Substitutions in a nanobody directed at pyrroloquinoline quinone biosynthesis protein D

The target is pyrroloquinoline quinone biosynthesis protein D from Paracoccus sanguinis: MSAALTDDGRATAGRADPSTASPAQAQPPAAGPGMGVTDRPVLPRGVRLHDDRVRGTKVLLGPETALMLDEIGAAIIAEIDGRRDVAEIGAALAGRYGADLDEVLPDIVEFLADMAGRRLVDQA

The starting binder is a 113-residue nanobody (VHH): DVQLQASGGGSVQAGGSLRLSCVASQNIFSYRSSGWYRQVPGSQRERVALIRFGLAEYAGSVEGRFTISRDNAKNSIYLQMNNLKPEDSAVYYCRAGSYNPYWGQGTQVTVSS

Predicted structure:
Amino acid sequence: MSAALTDDGRATAGRADPSTASPAQAQPPAAGPGMGVTDRPVLPRGVRLHDDRVRGTKVLLGPETALMLDEIGAAIIAEIDGRRDVAEIGAALAGRYGADLDEVLPDIVEFLADMAGRRLVDQA
Amino acid sequence: DVQLQASGGGSVQAGGSLRLSCVASQNIFSYRSSGWYRQVPGSQRERVALIRFGLAEYAGSVEGRFTISRDNAKNSIYLQMNNLKPEDSAVYYCRAGSYNPYWGQGTQVTVSS
Repeated sequence: MSAALTDDGRATAGRADPSTASPAQAQPPAAGPGMGVTDRPVLPRGVRLHDDRVRGTKVLLGPETALMLDEIGAAIIAEIDGRRDVAEIGAALAGRYGADLDEVLPDIVEFLADMAGRRLVDQA
Repeated sequence: DVQLQASGGGSVQAGGSLRLSCVASQNIFSYRSSGWYRQVPGSQRERVALIRFGLAEYAGSVEGRFTISRDNAKNSIYLQMNNLKPEDSAVYYCRAGSYNPYWGQGTQVTVSS
């Protein structure tokens, strides 16, 4: 299977040097499908975050998709309001969890780019 | 500052199973994209499996046979490898972070036919 997993390692926010150990064949996609730090994510019509109280999990529901997220994945989705850009969302989450924004922002961008590729997140 | 220790490799016959472990020196896997890569001599490292905020993704060549998991209480991620094939032979590396990542030292997996 030609999984999108081989497109890992995208550069964000002025980081120019992928790790030496990154697969050289897989220079990350440039910015991913429309999701960089200055883009403004929005949940498309028909996509919502659902709290599955029976299983104690958070589920991102789309028209033909249901993805279980952990608490931080759900928190990223919950911050999406169509008004803030990814950098602002990242800063809010880094502050909430006591994390270093520079370290976690690229991971958030990759996650949102993955969601955009699944058509579970759009740009405003 | 963050150190990753990979283990669990070894030799196994084709069709066998192995479980790799990667322990971090501090809590990192809960908030960084993390996963497993592998490399054979003379080739680039290839991504095998990634876990990102509760969501797992796999290379097509291992989907259905390998399972990545995480245990935040133990600062660990794992790779359960079932139905191993000779082409799975490689050094397996764990990684934390998508940009400026931390890498484990690698653990050798050898699958004999």

The site is mostly helical, with a short strand and loop alongside. Target residues Leu67, Leu69, Ile72, Ile76, Ile108 and Phe111 offer hydrophobic surface, while Asp70, Glu103, Asp107, Glu110 and Asp114 supply negative charge. The starting binder covers the hydrophobic part with Phe53 and Leu55 and meets the acids with Arg32, Arg52, Arg70 and Ser98. Numbering is sequential along each chain and follows no antibody scheme.

All structures here are computed, so every effect on binding is a prediction, not a measurement. Each variant is made from, and compared with, the parent sequence, meaning the best design so far.

What does S33K+G97Y do to the starting design?

Result: Predicted affinity falls sharply. Binder Ser33 in CDR1 and Gly97 in CDR3 only graze target Asp107 in the parent, and the variant cannot be placed reliably. There may be too little room for large side chains, but either substitution could be responsible.

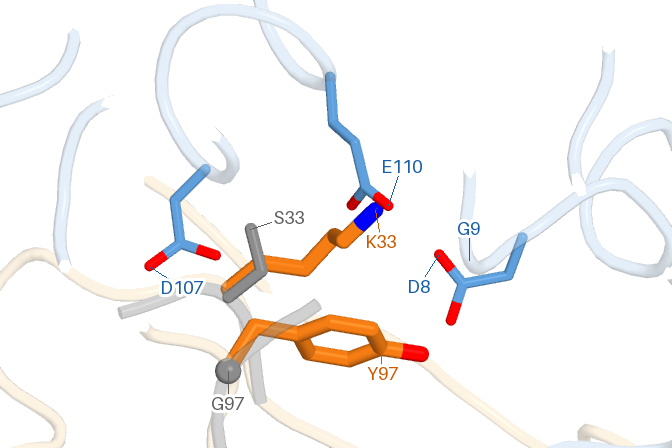
S33K+G97Y is laid onto the parent's pose, with old side chains gray, new ones orange and target residues, including Asp107 and Glu110, blue. Throughout, dashed lines are the polar contacts of just the one model drawn; the text follows the consensus of the predictions, so the two can differ.

How does G97S+Y102S fare?

Result: It ranks lower. In the parent's CDR3, Gly97 lightly touches target Asp107, and Tyr102 does the same with target Glu103. The variant adds bulk at one position and removes a ring at the other, but yields no dependable complex to show which matters.

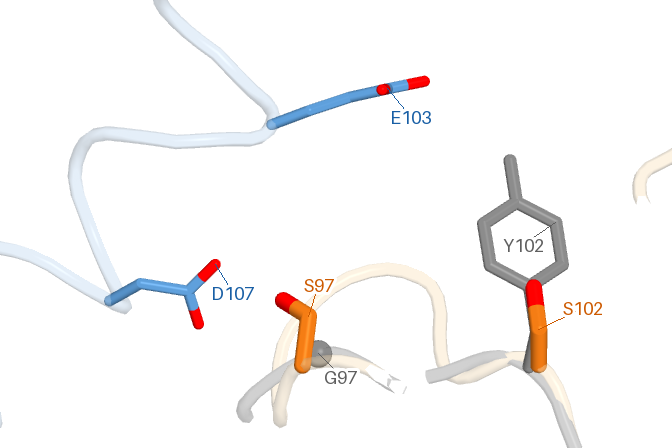
G97S+Y102S is overlaid on the parent's pose near target Glu103 and Asp107.

What happens with F53H in CDR2?

Result: Computed binding goes down. Binder Phe53 lies against target Ile72, Gly73, Ile76, Asp107, Ile108 and Phe111, and its backbone hydrogen-bonds to that of target Asp70. The variant's placement is uncertain, but the smaller, more polar histidine probably suits this largely hydrophobic pocket less well.

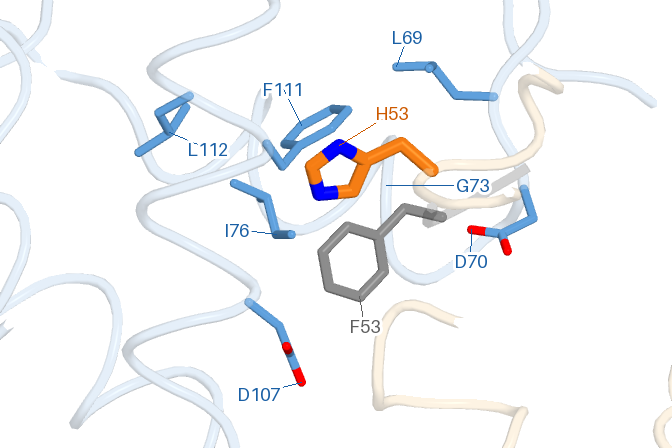
F53H is shown on the parent's pose with target Asp70, Ile76, Asp107 and Phe111.

What is the effect of G54L+S98D?

Result: The pair is computed to be strongly unfavorable. In the parent, the Gly54 backbone hydrogen-bonds to target Asp70, and Ser98 in CDR3 bonds to target Asp107 and Glu110. No trustworthy pose emerges for the variant. Those acids could repel the new aspartate, leucine could distort CDR2, or both.

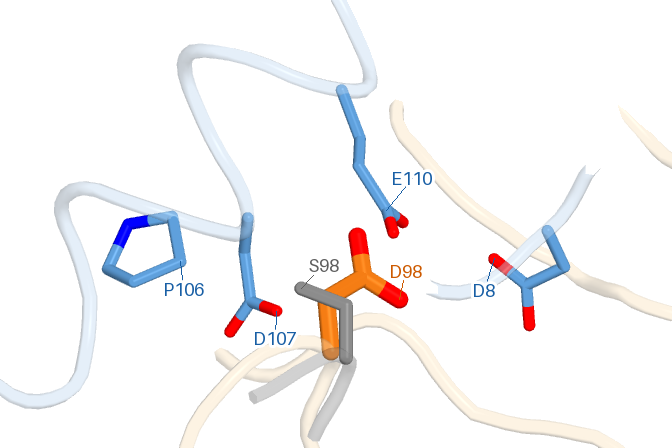
S98D is placed on the parent's pose near target Pro106, Asp107 and Glu110.

How does P101G in CDR3 compare?

Result: It ranks higher and becomes the parent sequence. Neither residue makes a lasting target contact, but the pose shifts. The binder gains hydrogen bonds from its Ser33 backbone to target Asp107 and from Tyr102 to target Glu103, while its Phe53 loses contact with target Ile108. Replacing rigid proline with glycine may let the loop settle more comfortably.

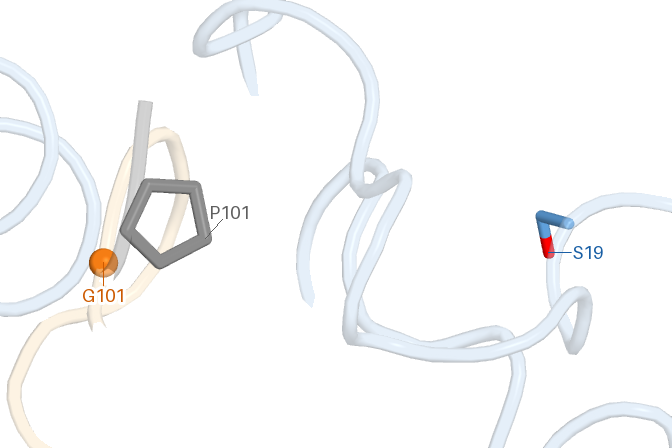
P101G is shown with target Ser19.

What follows from Y99R, in the same loop?

Result: Predicted affinity rises greatly, and the substitution is carried forward. Binder Tyr99 rests on target Pro106, whereas Arg99 forms a salt bridge with target Glu110. In the shifted pose, Glu110 loses its packing with binder Arg52 and its hydrogen bond from binder Ser98, which gains one to the target's Asp107 backbone. A positive charge beside an acidic helix is a plausible source of the benefit.

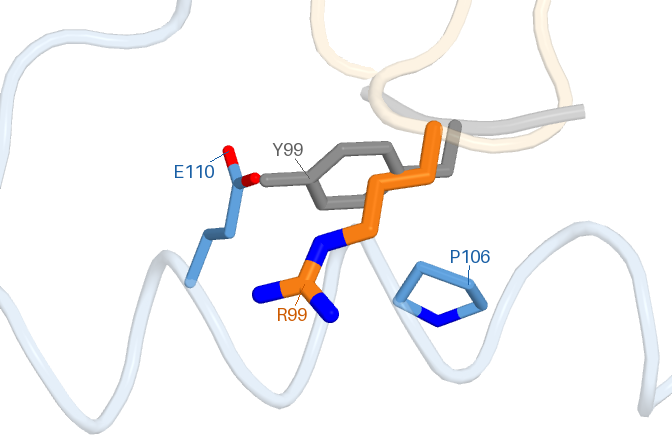
Y99R appears beside target Pro106 and Glu110, with the old binder laid onto the new pose.

Where does Q26Y+G54R rank?

Result: It ranks far lower. Binder Gln26 in CDR1 has no stable contact to lose, while Gly54 bonds through its backbone to target Asp70. That makes G54R the likelier cause, although the substitutions are not separated and the variant has no reliable pose.

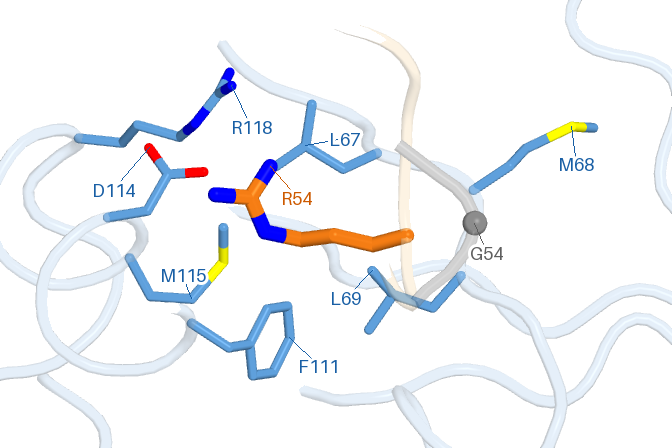
G54R is laid onto the parent's pose among target residues including Leu67, Leu69, Phe111 and Asp114.

What does N27R+I28W do in CDR1?

Result: Computed binding is about the same, and the parent sequence stays. Neither original residue steadily engages the target, nor does Arg27, but Trp28 reaches target Ala99. As the pose shifts, binder Tyr31 gains packing against target Ile72 and Tyr97, and binder Arg52 against target Glu110. The binder also loses the Arg70 salt bridge to target Asp70 and the Ser98 bond to the target's Asp107 backbone, so gains and losses may cancel.

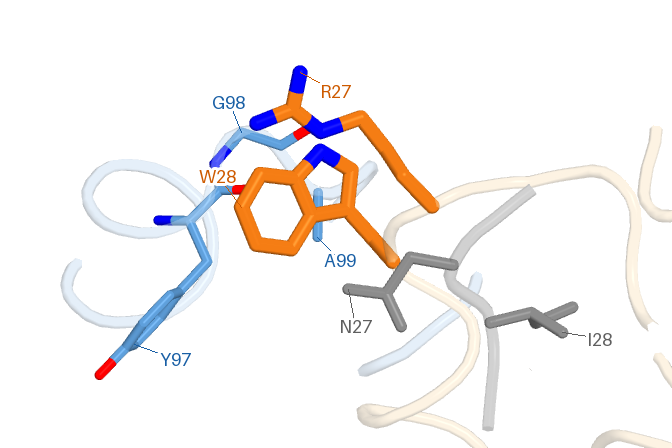
N27R+I28W appears near target Tyr97, Gly98 and Ala99, with the old binder laid onto the new pose.

How does the design respond to S33A+E57N?

Result: The modelled interaction gets stronger, and both substitutions enter the parent sequence. Binder Ala33 keeps the backbone hydrogen bond to target Asp107 and now also packs against it. In CDR2, Glu57 sits close to the like charge of target Asp114, whereas neutral Asn57 hydrogen-bonds to target Arg118.

With a shift in pose, binder Arg52 and Phe53 recover their packing on target Glu110 and Ile108, respectively, and binder Ser98 loses its bond to the Asp107 backbone. Less repulsion and closer packing could both help, and neither substitution can be credited alone.

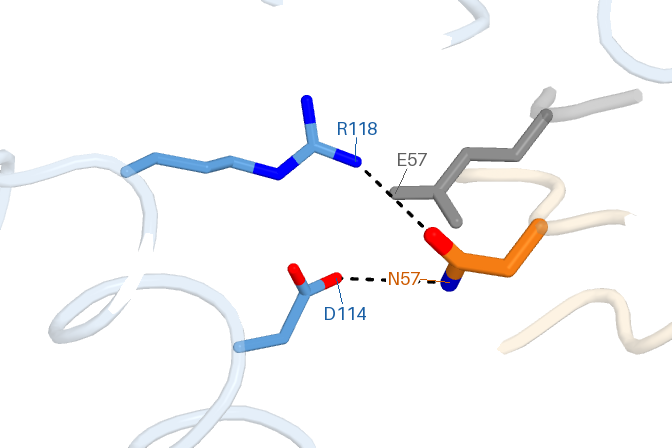
E57N is shown with target Asp114 and Arg118.

What comes of R52K+S98N?

Result: Computed binding goes down steeply, and the pose is different. Binder Arg52 in CDR2 lies against target Glu110 and Phe111 and forms salt bridges with Glu110 and Asp114. Lys52 pairs with target Asp107 and Glu110, leaving Phe111 and Asp114 behind. Binder Asn98 only brushes target Glu103 and Asp107, without serine's hydrogen bonds. Preserving charge and polarity is apparently not enough at one or both positions.

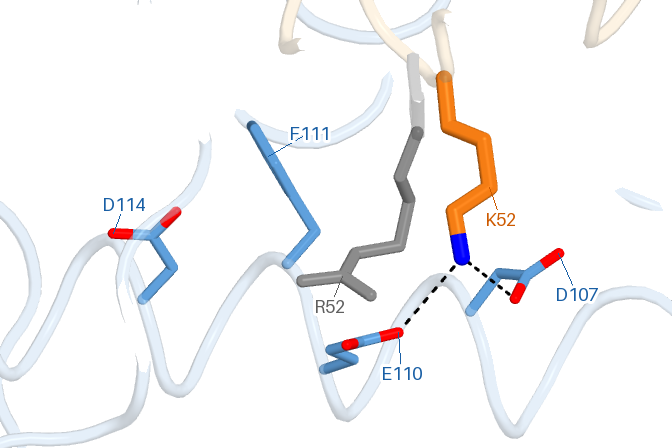
R52K is shown with target Asp107, Glu110, Phe111 and Asp114.

How does L55Y in CDR2 fare?

Result: The modelled interaction gets much weaker. Binder Tyr55 keeps leucine's contacts with target Leu67 and Leu69, adds Phe111 and Met115, and hydrogen-bonds to Asp114 as the pose shifts. These contacts do not explain the loss, and they show that touching more of the target need not improve a design.

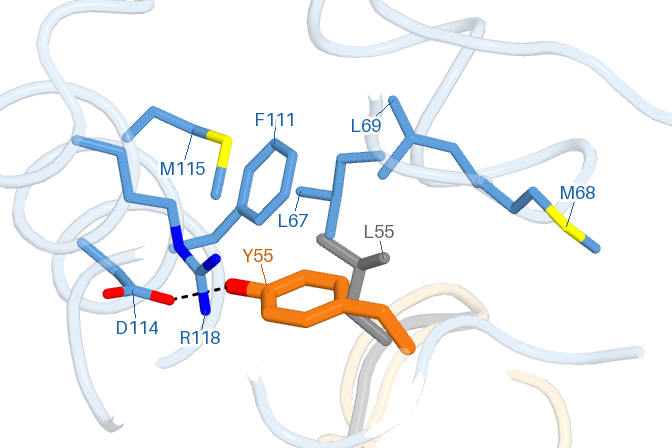
L55Y appears with target Leu67, Leu69, Phe111, Asp114 and Met115, the old binder laid onto the new pose.

What is the effect of R32L+Y58D?

Result: Predicted affinity falls. Binder Arg32 in CDR1 forms salt bridges with target Glu103 and Asp107 and hydrogen-bonds to the Glu103 backbone. In a different pose, Leu32 merely skims target Glu103 and Val104. Binder position 58 in CDR2 has no persistent contact either way, so the lost charge pairing is the likelier explanation.

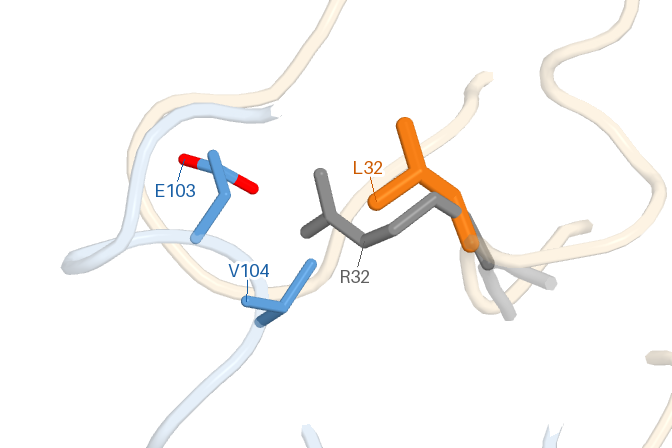
R32L appears near target Glu103 and Val104, with the old binder superimposed on the new pose.

Where does Y31F+R99H rank?

Result: It ranks lower. Binder Tyr31 in CDR1 touches target Val104, and Phe31 extends this to Ile72, Leu93, Tyr97 and Ala99. Binder Arg99 rests on target Pro106 in the current parent, as does His99 in the variant. The pose shifts, bringing binder Leu55 onto target Phe111 but costing binder Arg32 its salt bridge to target Asp107 and its packing and hydrogen bond with Glu103. Those losses, or the reduced charge at binder position 99, may outweigh the new hydrophobic contact.

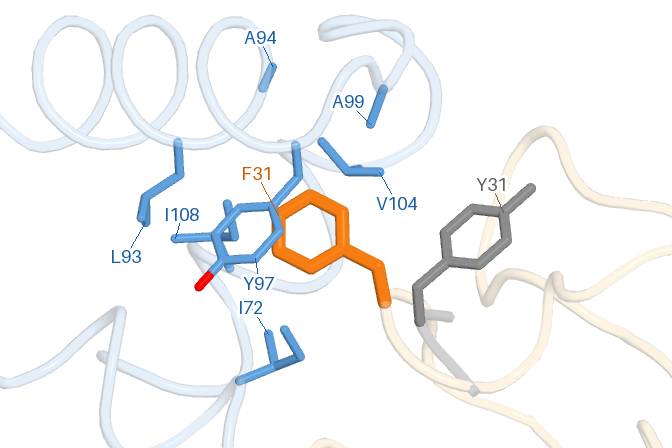
Y31F is shown among target Ile72, Leu93, Tyr97, Ala99 and Val104.

What happens with Y102N in CDR3?

Result: It is computed to be unfavorable. Binder Tyr102 hydrogen-bonds to target Glu103, while Asn102 holds no regular contact in the shifted pose. The shorter side chain probably cannot span the gap.

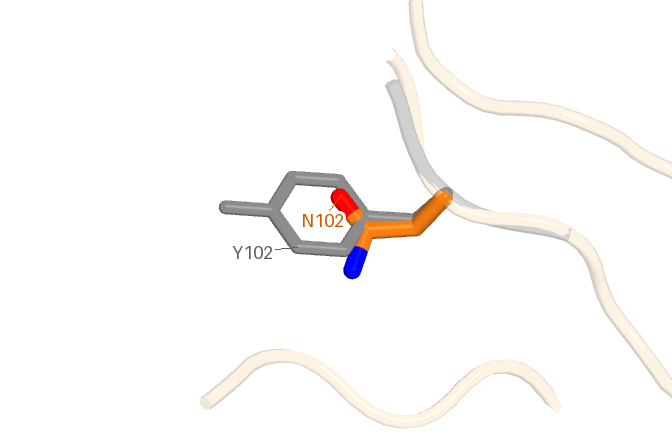
Y102N is shown with the old binder laid onto the new pose and no target residue close enough to draw.

What does G97A do?

Result: Predicted affinity falls a long way. Binder Gly97 grazes target Asp107, and Ala97 has no stable contact. The pose shifts, and binder Arg32 loses its salt bridge to target Asp107 and its packing and hydrogen bond with Glu103. New contacts from binder Arg52 to target Asp107 and binder Arg99 to target Asp100 do not compensate. Together with the serine and tyrosine variants, this suggests that CDR3 needs glycine's small size or backbone freedom here.

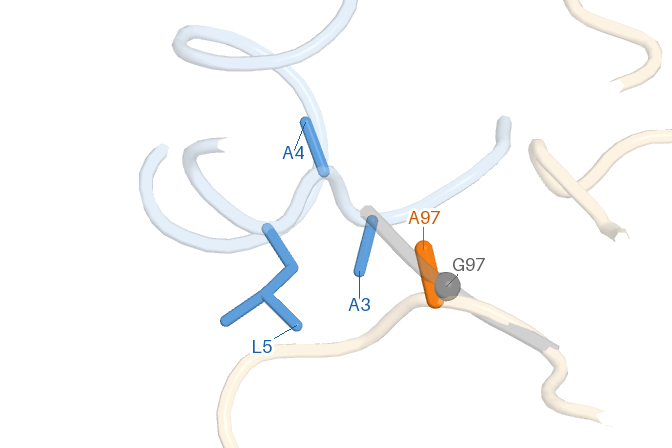
G97A appears near target Ala3, Ala4 and Leu5, with the old binder laid onto the new pose.

How does S98K compare?

Result: The variant ranks far lower. Binder Ser98 nestles against target Asp107 and Glu110 and hydrogen-bonds to both. Lys98 engages only Glu110, through packing and a salt bridge. As the pose shifts, the binder also loses Ala33 packing on target Asp107 and hydrogen bonds from Asn100 to the target's Asp102 backbone and from Tyr102 to target Glu103. A compact fit seems to matter more here than complementary charge.

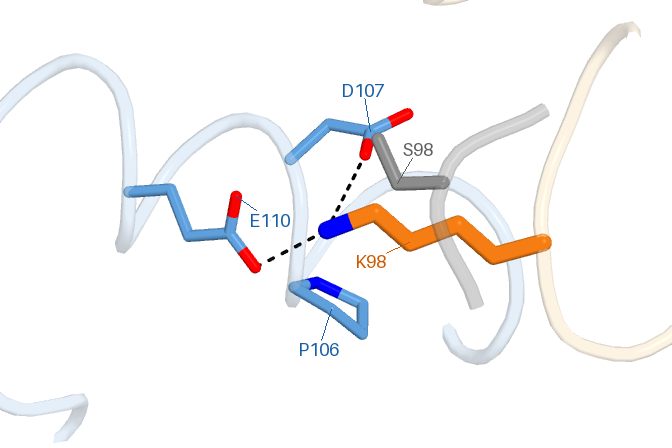
S98K appears with target Pro106, Asp107 and Glu110, the old binder superimposed on the new pose.

How does the design respond to Y31V+Y58L?

Result: The modelled interaction gets weaker. Binder Tyr31 leans on target Val104, but Val31 keeps no lasting contact in the shifted pose. Neither tyrosine nor leucine at binder position 58 steadily meets the target. Losing the ring at position 31 is the more visible cause, though an indirect effect of Y58L cannot be excluded.

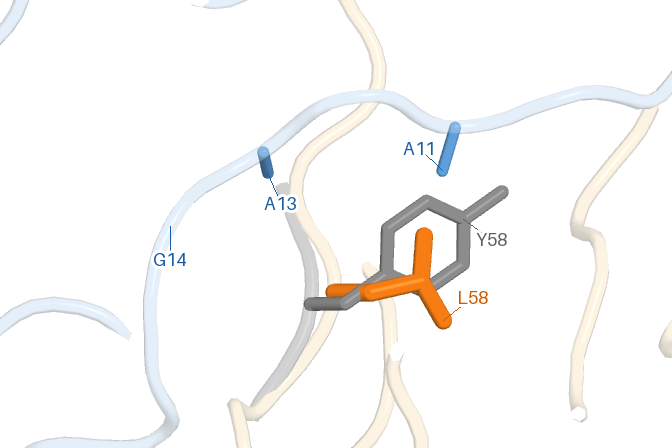
Y58L appears near target Ala11, Ala13 and Gly14, with the old binder laid onto the new pose.

What follows from G54D?

Result: Computed binding goes down sharply. The backbone of binder Gly54 bonds to target Asp70, and the variant has no credible placement. Repulsion between the aspartates is possible, but the variants carrying leucine or arginine here also rank far lower. A need for glycine's size or flexibility would fit all three.

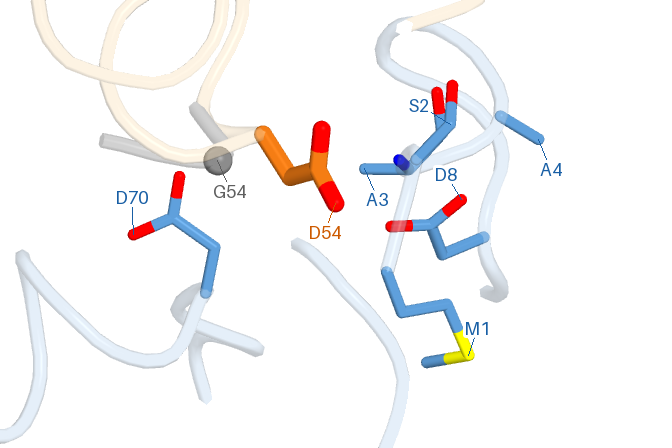
G54D is overlaid on the parent's pose among target residues including Met1, Asp8 and Asp70.

The best design overall carries S33A+E57N+Y99R+P101G, ranks far higher than the start and has a confidently predicted interface. Its sequence is: DVQLQASGGGSVQAGGSLRLSCVASQNIFSYRASGWYRQVPGSQRERVALIRFGLANYAGSVEGRFTISRDNAKNSIYLQMNNLKPEDSAVYYCRAGSRNGYWGQGTQVTVSS

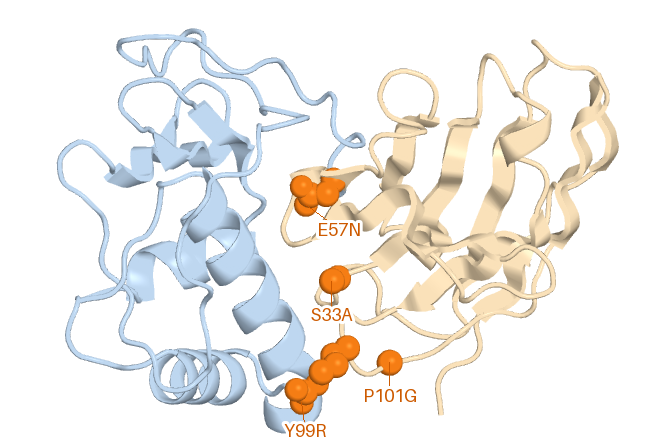
The whole final complex is shown with the target pale blue, the binder pale orange and the side chains of S33A+E57N+Y99R+P101G as orange spheres.

For this target, the predictions favor a hydrophobic center with basic and hydrogen-bonding residues around it. Binder Phe53 fills the pocket between the helices, and Leu55 covers target Leu67 and Leu69. Binder Arg32 pairs with target Glu103 and Asp107, Arg52 with target Glu110 and Asp114, and Arg70 with target Asp70. In CDR3, they favor compact Ser98, the reach of Tyr102, flexible Gly101 and Arg99, although its salt bridge does not persist in the final model. Small Ala33 and neutral Asn57 are favored as a pair.

The predictions argue against replacing binder Gly54 or Gly97, enlarging Ser98, putting tyrosine at 55 or histidine at 53, and placing acidic side chains beside the target's acids.